Nanobody substitutions against a Nitrososphaerota response regulator

The target is a response regulator from Nitrososphaerota, possibly a single domain of a larger protein. The nanobody binds, in the models, to a face made of two helices, the strands between them and nearby loops, where greasy patches alternate with charged side chains.

Target sequence: MATANKIRVLIIDDNEDVTEAVSDYIESIGDSCTSVNDGKQGLEVIKKEGHNYDAIILDLAMPDFSGYQVLESLKNQGLIEPNNIIIFTASSILDKDVQELMLIGIKTILPKPLSLEHLDETINRFRH

Starting nanobody: EVQLVESGGGLVQAGGSLRLSCVASGIKSSIYNMAWYRQPPGNERDWVATILGDRIFYADSVKGRFTVSRDNAKNTLYLQMNSLEPEDTATYYCWDMLRFIWGQGTLVTVSS

Backbone model:
């Protein structure tokens, strides 16, 4: 009998419809999802508890404290590479932003809107 | 089941060219979000280029010399490397962003 680990996901996105849809789906398949709708609060969760998550889904365009500001703080503390940060953003992201994201160590950028197939493929890679 | 296999590496003189291939197998859909990385001897893996759908992005160190292309019918990602310099010596890897899979790597050695 094979035992599969429970995947733990953190999603940081100011759009409550997005975080609710993602959280509902992940929990419906037996995994865990923590939702944060504020960039500054999201940053604090990563700093304190990031090691508890298998994947961190981060939106870039948030009011008041953007995903870019979250990434800048994480970069300065060496916390990009230790955390599996997945950028989840609108397809209108600028060319210079993609280059910058790759240079600071981001390895995965997924376009909005949410595709359950892509979410499944991405999350299940951590399930080993 | 899902695998990425790089090929096309080898020994080349400075100023020369090489074309690398990354063939994806075991994939039901096309390869749309991919990247090339390289690991120089004794160093960490560095980002080289990224393709997101039809958009292509390059590190400054390779811009103008390297070109990424994709053949969806063959599920193959290419890296055309021109005007090679000794600093380009590295093992080159392709990365599938959606599926979190690295290839095995192909060694490129650029002699002066």

Numbering runs sequentially along each chain, without an antibody numbering scheme. Every structure and outcome here is a prediction, with no measured affinity behind it. Each round modifies the working design, meaning the best so far, and is compared with it. All substitutions are in the binder.

1. Tyrosine 58 to isoleucine, leucine 98 to histidine and phenylalanine 100 to methionine make predicted binding much stronger, and become the working design. In CDR3, His98 trades target Glu121 for Leu110 and gains a backbone hydrogen bond to Thr122. Met100 covers less than the ring did, but keeps target Arg125 and Phe126 and hydrogen-bonds to Arg125 through the backbone. CDR2 position 58 loses its bond to target Gln99. CDR3 may sit better, though no substitution can be credited alone.

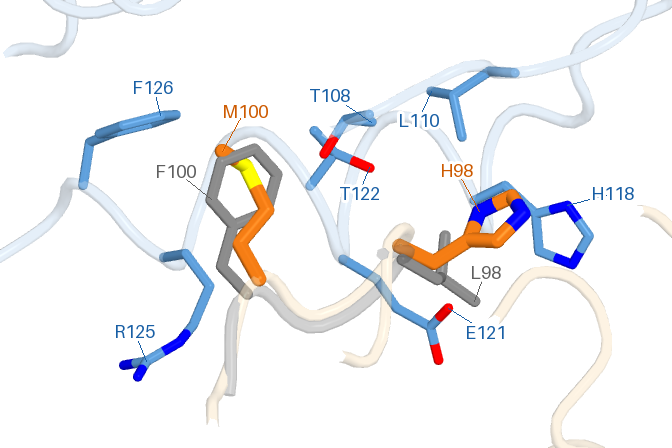
Phenylalanine 100 to methionine and leucine 98 to histidine near target Leu110, His118 and Arg125, with old side chains gray, new ones orange and target residues blue. Here and below, any dashes link polar atoms that lie close in one sampled model; some don't hold up in repeat predictions, and the text doesn't count them.

2. With histidine 98 to leucine and arginine 99 to tyrosine, the nanobody is predicted to bind more tightly, and both are kept. Leu98 preserves histidine's contacts, while Tyr99 packs against target Glu121 in place of a salt bridge. Binder Met100 now reaches target Ile86 and Thr122, and binder Asn33 bonds to the target's Ile109 backbone. These gains may outweigh an exposed ion pair.

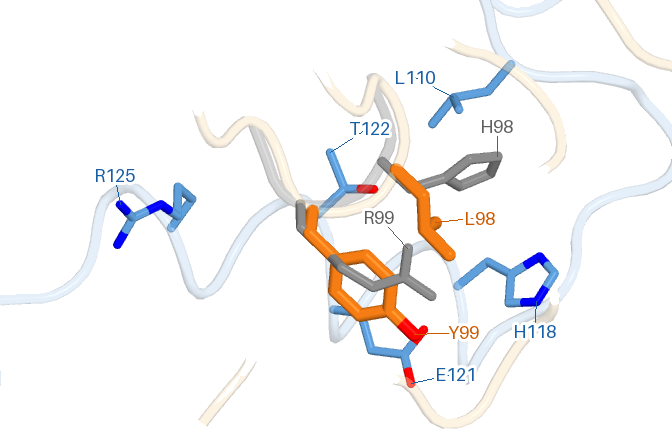
Histidine 98 to leucine and arginine 99 to tyrosine near target Leu110, His118 and Glu121.

3. Lysine 28 to leucine and asparagine 33 to leucine, both in CDR1, leave predicted binding about the same, so the working design stands. Position 28 had little contact to lose. Leu33 exchanges the hydrogen bond to target Ile109 for packing on Pro111, perhaps an even trade.

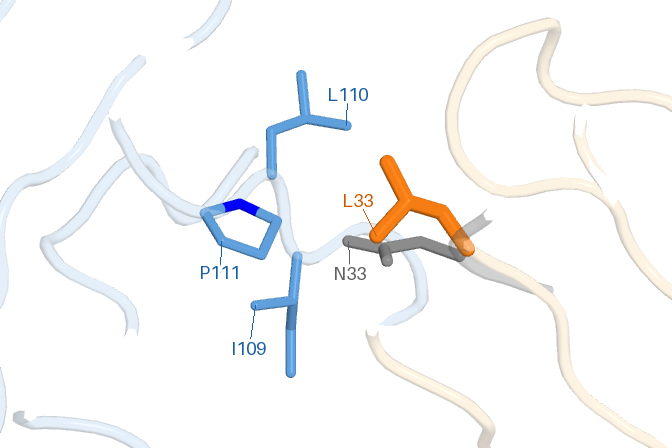
Asparagine 33 to leucine beside target Ile109 and Pro111.

4. Methionine 97 to isoleucine with tyrosine 99 to phenylalanine is predicted to destabilize the complex greatly, and is dropped. No reliable binding arrangement emerges. Binder Met97 had spanned target Met102, Lys107, Thr108 and Ile109, which a shorter, branched side chain may struggle to do.

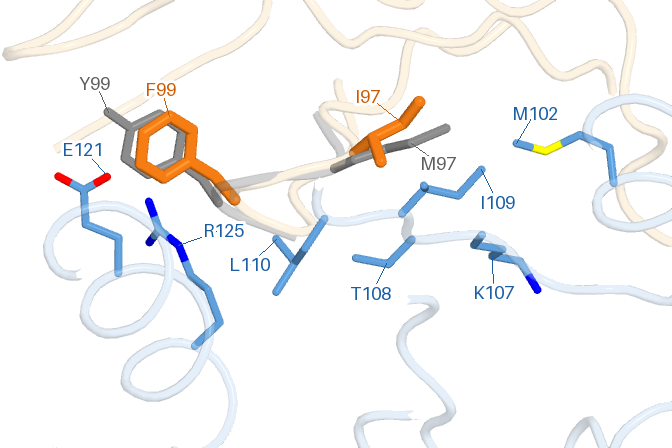
Methionine 97 to isoleucine and tyrosine 99 to phenylalanine with target Met102, Ile109 and Glu121.

5. Predicted binding is much weaker after leucine 52 to threonine, arginine 55 to lysine and isoleucine 101 to phenylalanine, so none is kept. Thr52 gives up hydrophobic packing on target Val98 and Ile109. Lys55 still bonds to the target's loop backbone but loses the Asp95 salt bridge; arginine's broad guanidinium may be better at doing both. Phe101 only grazes target Arg125.

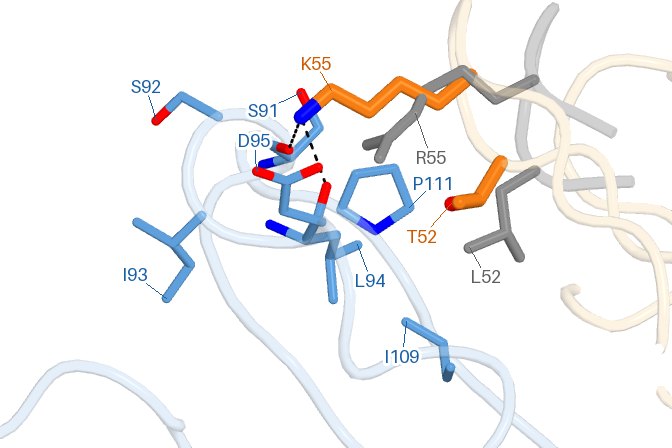
Arginine 55 to lysine and leucine 52 to threonine near target Ser91, Asp95 and Ile109.

6. Threonine 50 to tryptophan, tryptophan 95 to glutamine and methionine 97 to valine give much weaker predicted binding and are discarded. The nanobody shifts, with Trp50 covering target Met102 and Leu103, where framework Trp47 had packed. Gln95 and Val97 all but let go of target Lys107. The added bulk may displace the binder just as its grip on the strand loosens.

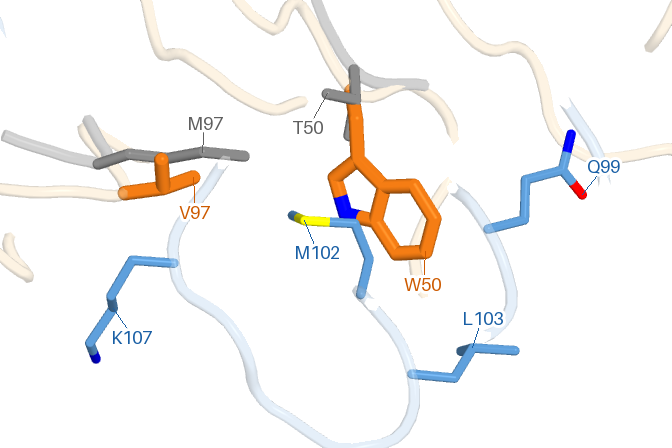
Methionine 97 to valine and threonine 50 to tryptophan near target Met102 and Lys107, with the old binder laid onto the new pose.

7. The variant with arginine 55 to leucine and methionine 100 to glutamine is predicted to bind far more weakly and is set aside. Its placement is too uncertain to read contacts from. Leucine cannot pair with target Asp95, and polar glutamine probably suits Ile86 and Phe126 poorly.

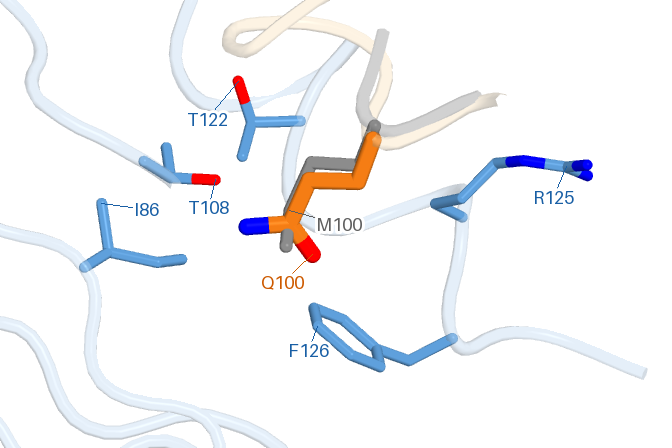
Methionine 100 to glutamine near target Ile86 and Phe126, with the variant laid onto the earlier pose.

8. Lysine 28 to tyrosine, leucine 98 to isoleucine and isoleucine 101 to leucine weaken predicted binding sharply and are not retained. Tyr28 finds no steady partner, Ile98 misses target Leu110, and Leu101 slips from target Arg125. Binder Met100 also leaves target Ile86, suggesting that side-chain shape matters along CDR3 even between isomers.

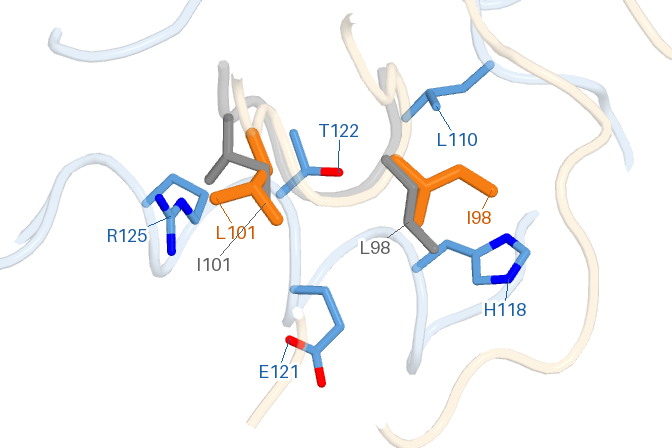
Leucine 98 to isoleucine and isoleucine 101 to leucine near target Leu110, His118 and Arg125.

9. Together, leucine 52 to methionine, phenylalanine 57 to leucine and leucine 98 to phenylalanine are predicted to destabilize the complex considerably, and the working design stays. Leu57 keeps its predecessor's partners. However, Met52 loses target Val98, and Phe98 loses target Leu110 and the Thr122 bond, so hydrophobicity alone seems insufficient.

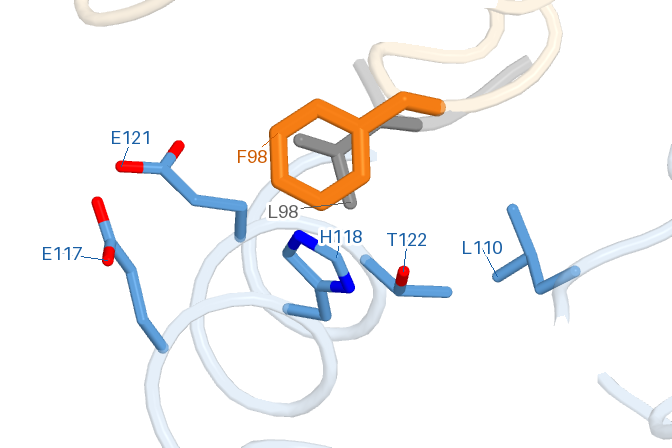
Leucine 98 to phenylalanine beside target Leu110, His118 and Glu121.

10. Asparagine 33 to phenylalanine, on its own, makes predicted binding weaker and is rejected. The ring packs on target Pro111 and forfeits the Ile109 hydrogen bond. Leucine made that trade in round 3 without a net penalty, so the ring's size may be the problem.

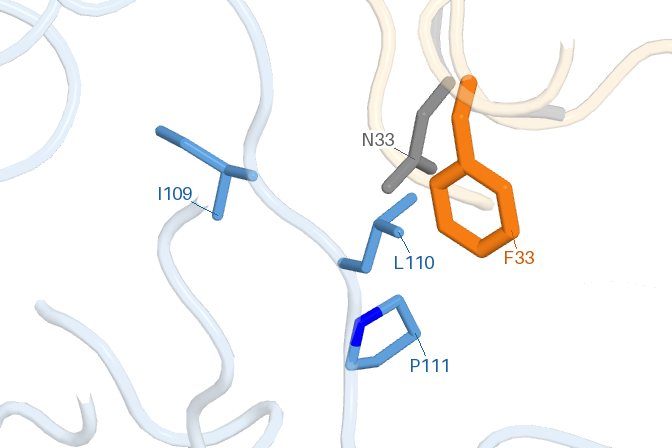
Asparagine 33 to phenylalanine beside target Ile109 and Pro111.

11. After methionine 97 to asparagine and leucine 98 to glutamine, predicted binding is far weaker, and the pair is dropped. The complex cannot be modelled with confidence. Two amides would plausibly shed water for little return against target Met102, Ile109 and Leu110.

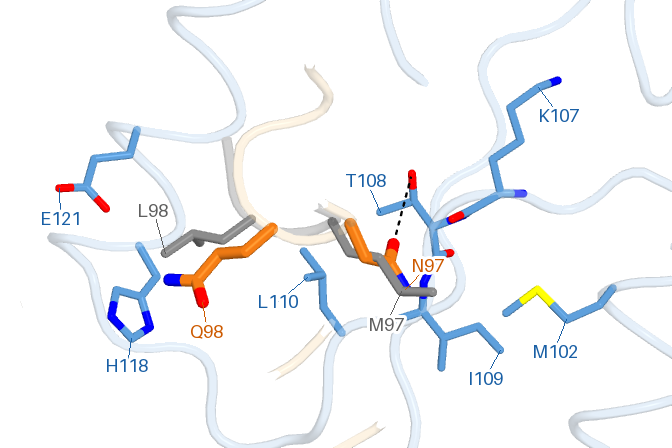
Methionine 97 to asparagine and leucine 98 to glutamine with target Met102, Ile109 and Leu110.

12. Phenylalanine 57 to proline, alanine 59 to proline and tyrosine 99 to phenylalanine are predicted to destabilize the complex markedly and go no further. These positions keep their partners, but binder Leu52 loses target Val98, and binder Asn33 and Ile58 lose hydrogen bonds. Prolines restrict the backbone and lack an amide hydrogen, so they may distort CDR2.

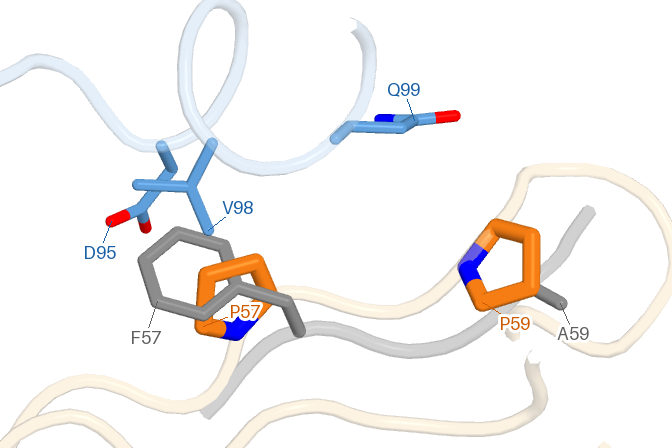
Phenylalanine 57 to proline and alanine 59 to proline near target Asp95, Val98 and Gln99.

13. With lysine 28 to threonine and leucine 98 to asparagine, the nanobody is predicted to bind much more weakly, so neither stays. Thr28 gains a hydrogen bond to target Glu117. Asn98 keeps the backbone bond to target Thr122 but stops packing on Leu110 and His118, probably the greater loss.

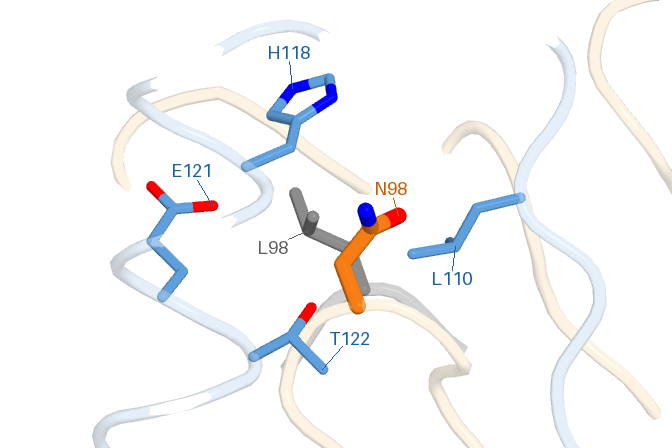
Leucine 98 to asparagine beside target Leu110, His118 and Thr122.

14. Serine 29 to aspartate, leucine 52 to valine and tyrosine 99 to arginine leave predicted binding much weaker and are discarded. Asp29 still bonds to target His118 but brings negative charge close to Glu121. Val52 touches target Pro111 instead of Val98 and Ile109. Arg99 restores the salt bridge to target Glu121, apparently without compensating.

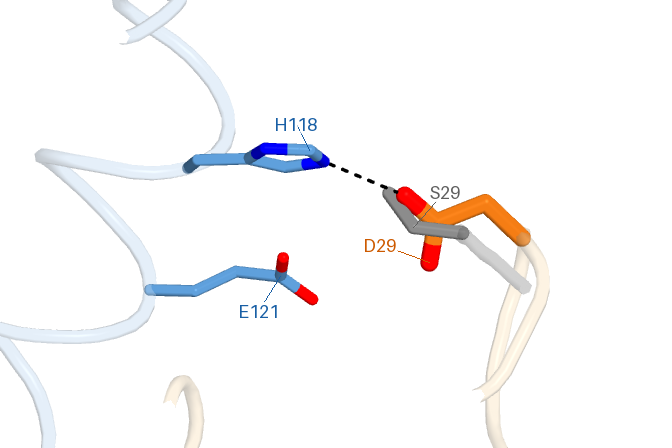
Serine 29 to aspartate near target His118 and Glu121.

15. Glycine 53 to aspartate makes predicted binding stronger and enters the working design. Neither residue steadily touches the target, so direct contacts do not explain this. Binder Ile31 newly packs on target Pro111 and His118, hinting that the loops settle differently, although binder Ile101 leaves target Arg125 and binder Glu44 nears the like-charged target Glu81.

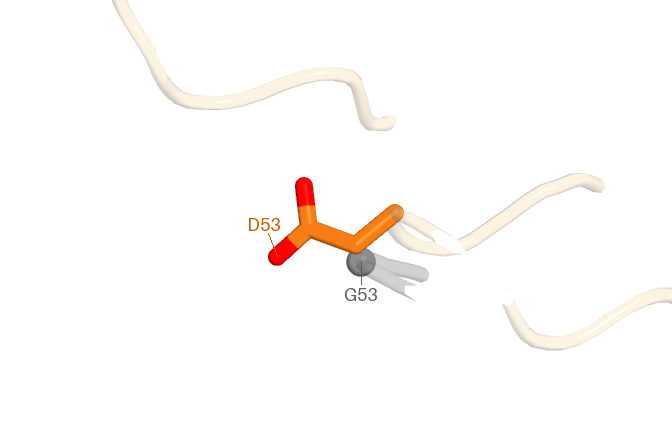
Glycine 53 to aspartate, with no target residue close enough to be drawn.

16. Leucine 98 to phenylalanine, now alone, is predicted to destabilize the complex and is not kept. The ring retains target His118 and the Thr122 backbone bond but again misses Leu110. Binder Ser29 and Ile31 also lose their contacts, suggesting that the ring crowds CDR1 away.

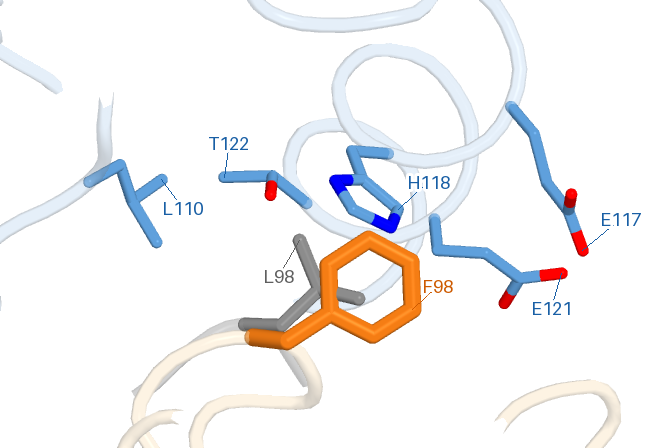
Leucine 98 to phenylalanine beside target Leu110, His118 and Thr122.

17. Predicted binding is far weaker with serine 29 to tyrosine, arginine 55 to histidine and methionine 100 to tryptophan, and all are dropped. Tyr29 and Trp100 find additional partners, but Trp100 loses target Thr122 and the Arg125 backbone bond. His55, perhaps too short, makes no lasting contact. Extra aromatic surface does not seem to replace those polar links.

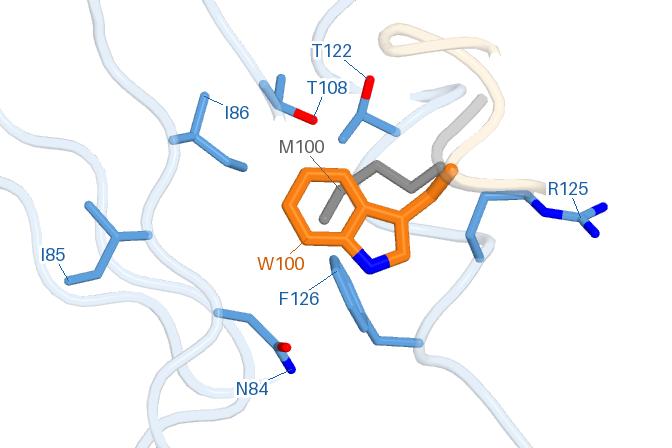
Methionine 100 to tryptophan among target Ile86, Thr108, Arg125 and Phe126.

18. Isoleucine 31 to leucine with tyrosine 99 to phenylalanine gives weaker predicted binding, leaving the working design unchanged. Phe99 still packs on target Glu121 and adds a backbone bond to Arg125. Leu31 loses target Pro111 and His118, and binder Ser29 loses its hydrogen bond, making CDR1 the likelier, though unproven, cause.

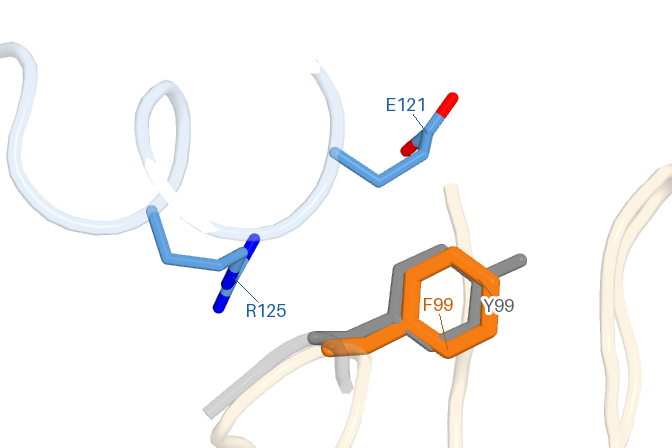
Tyrosine 99 to phenylalanine near target Glu121 and Arg125.

The best design overall comes from round 15 and is predicted to bind much more tightly than the start, with a confidently modelled interface. It carries glycine 53 to aspartate, tyrosine 58 to isoleucine, arginine 99 to tyrosine and phenylalanine 100 to methionine.

Final nanobody: EVQLVESGGGLVQAGGSLRLSCVASGIKSSIYNMAWYRQPPGNERDWVATILDDRIFIADSVKGRFTVSRDNAKNTLYLQMNSLEPEDTATYYCWDMLYMIWGQGTLVTVSS

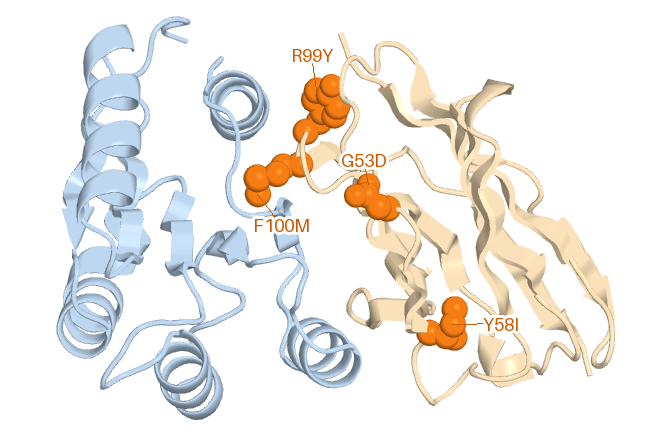
The whole final complex, with the target pale blue, the binder pale orange and side chains that differ from the start as orange spheres.

The predictions favor a closely fitted, mostly hydrophobic CDR3: Trp95 on target Lys107, flexible Met97 across target Met102 and the strand, Leu98 on target Leu110 and His118, Tyr99 on target Glu121, and Met100 against target Ile86 and Phe126. Along the target's other helix, they favor binder Trp47, Leu52 and Phe57 for packing, and binder Arg55 to link target Asp95 with the loop backbone. Asp53 helps, apparently indirectly, and CDR1 Ile31 covers target Pro111.

They disfavor phenylalanine at binder positions 33 and 98, each tested alone. Less certainly, since these came in combinations, they argue against amides at 97, 98 and 100, short branched residues at 52 and 97, replacing Arg55, prolines in CDR2, and negative charge beside target Glu121.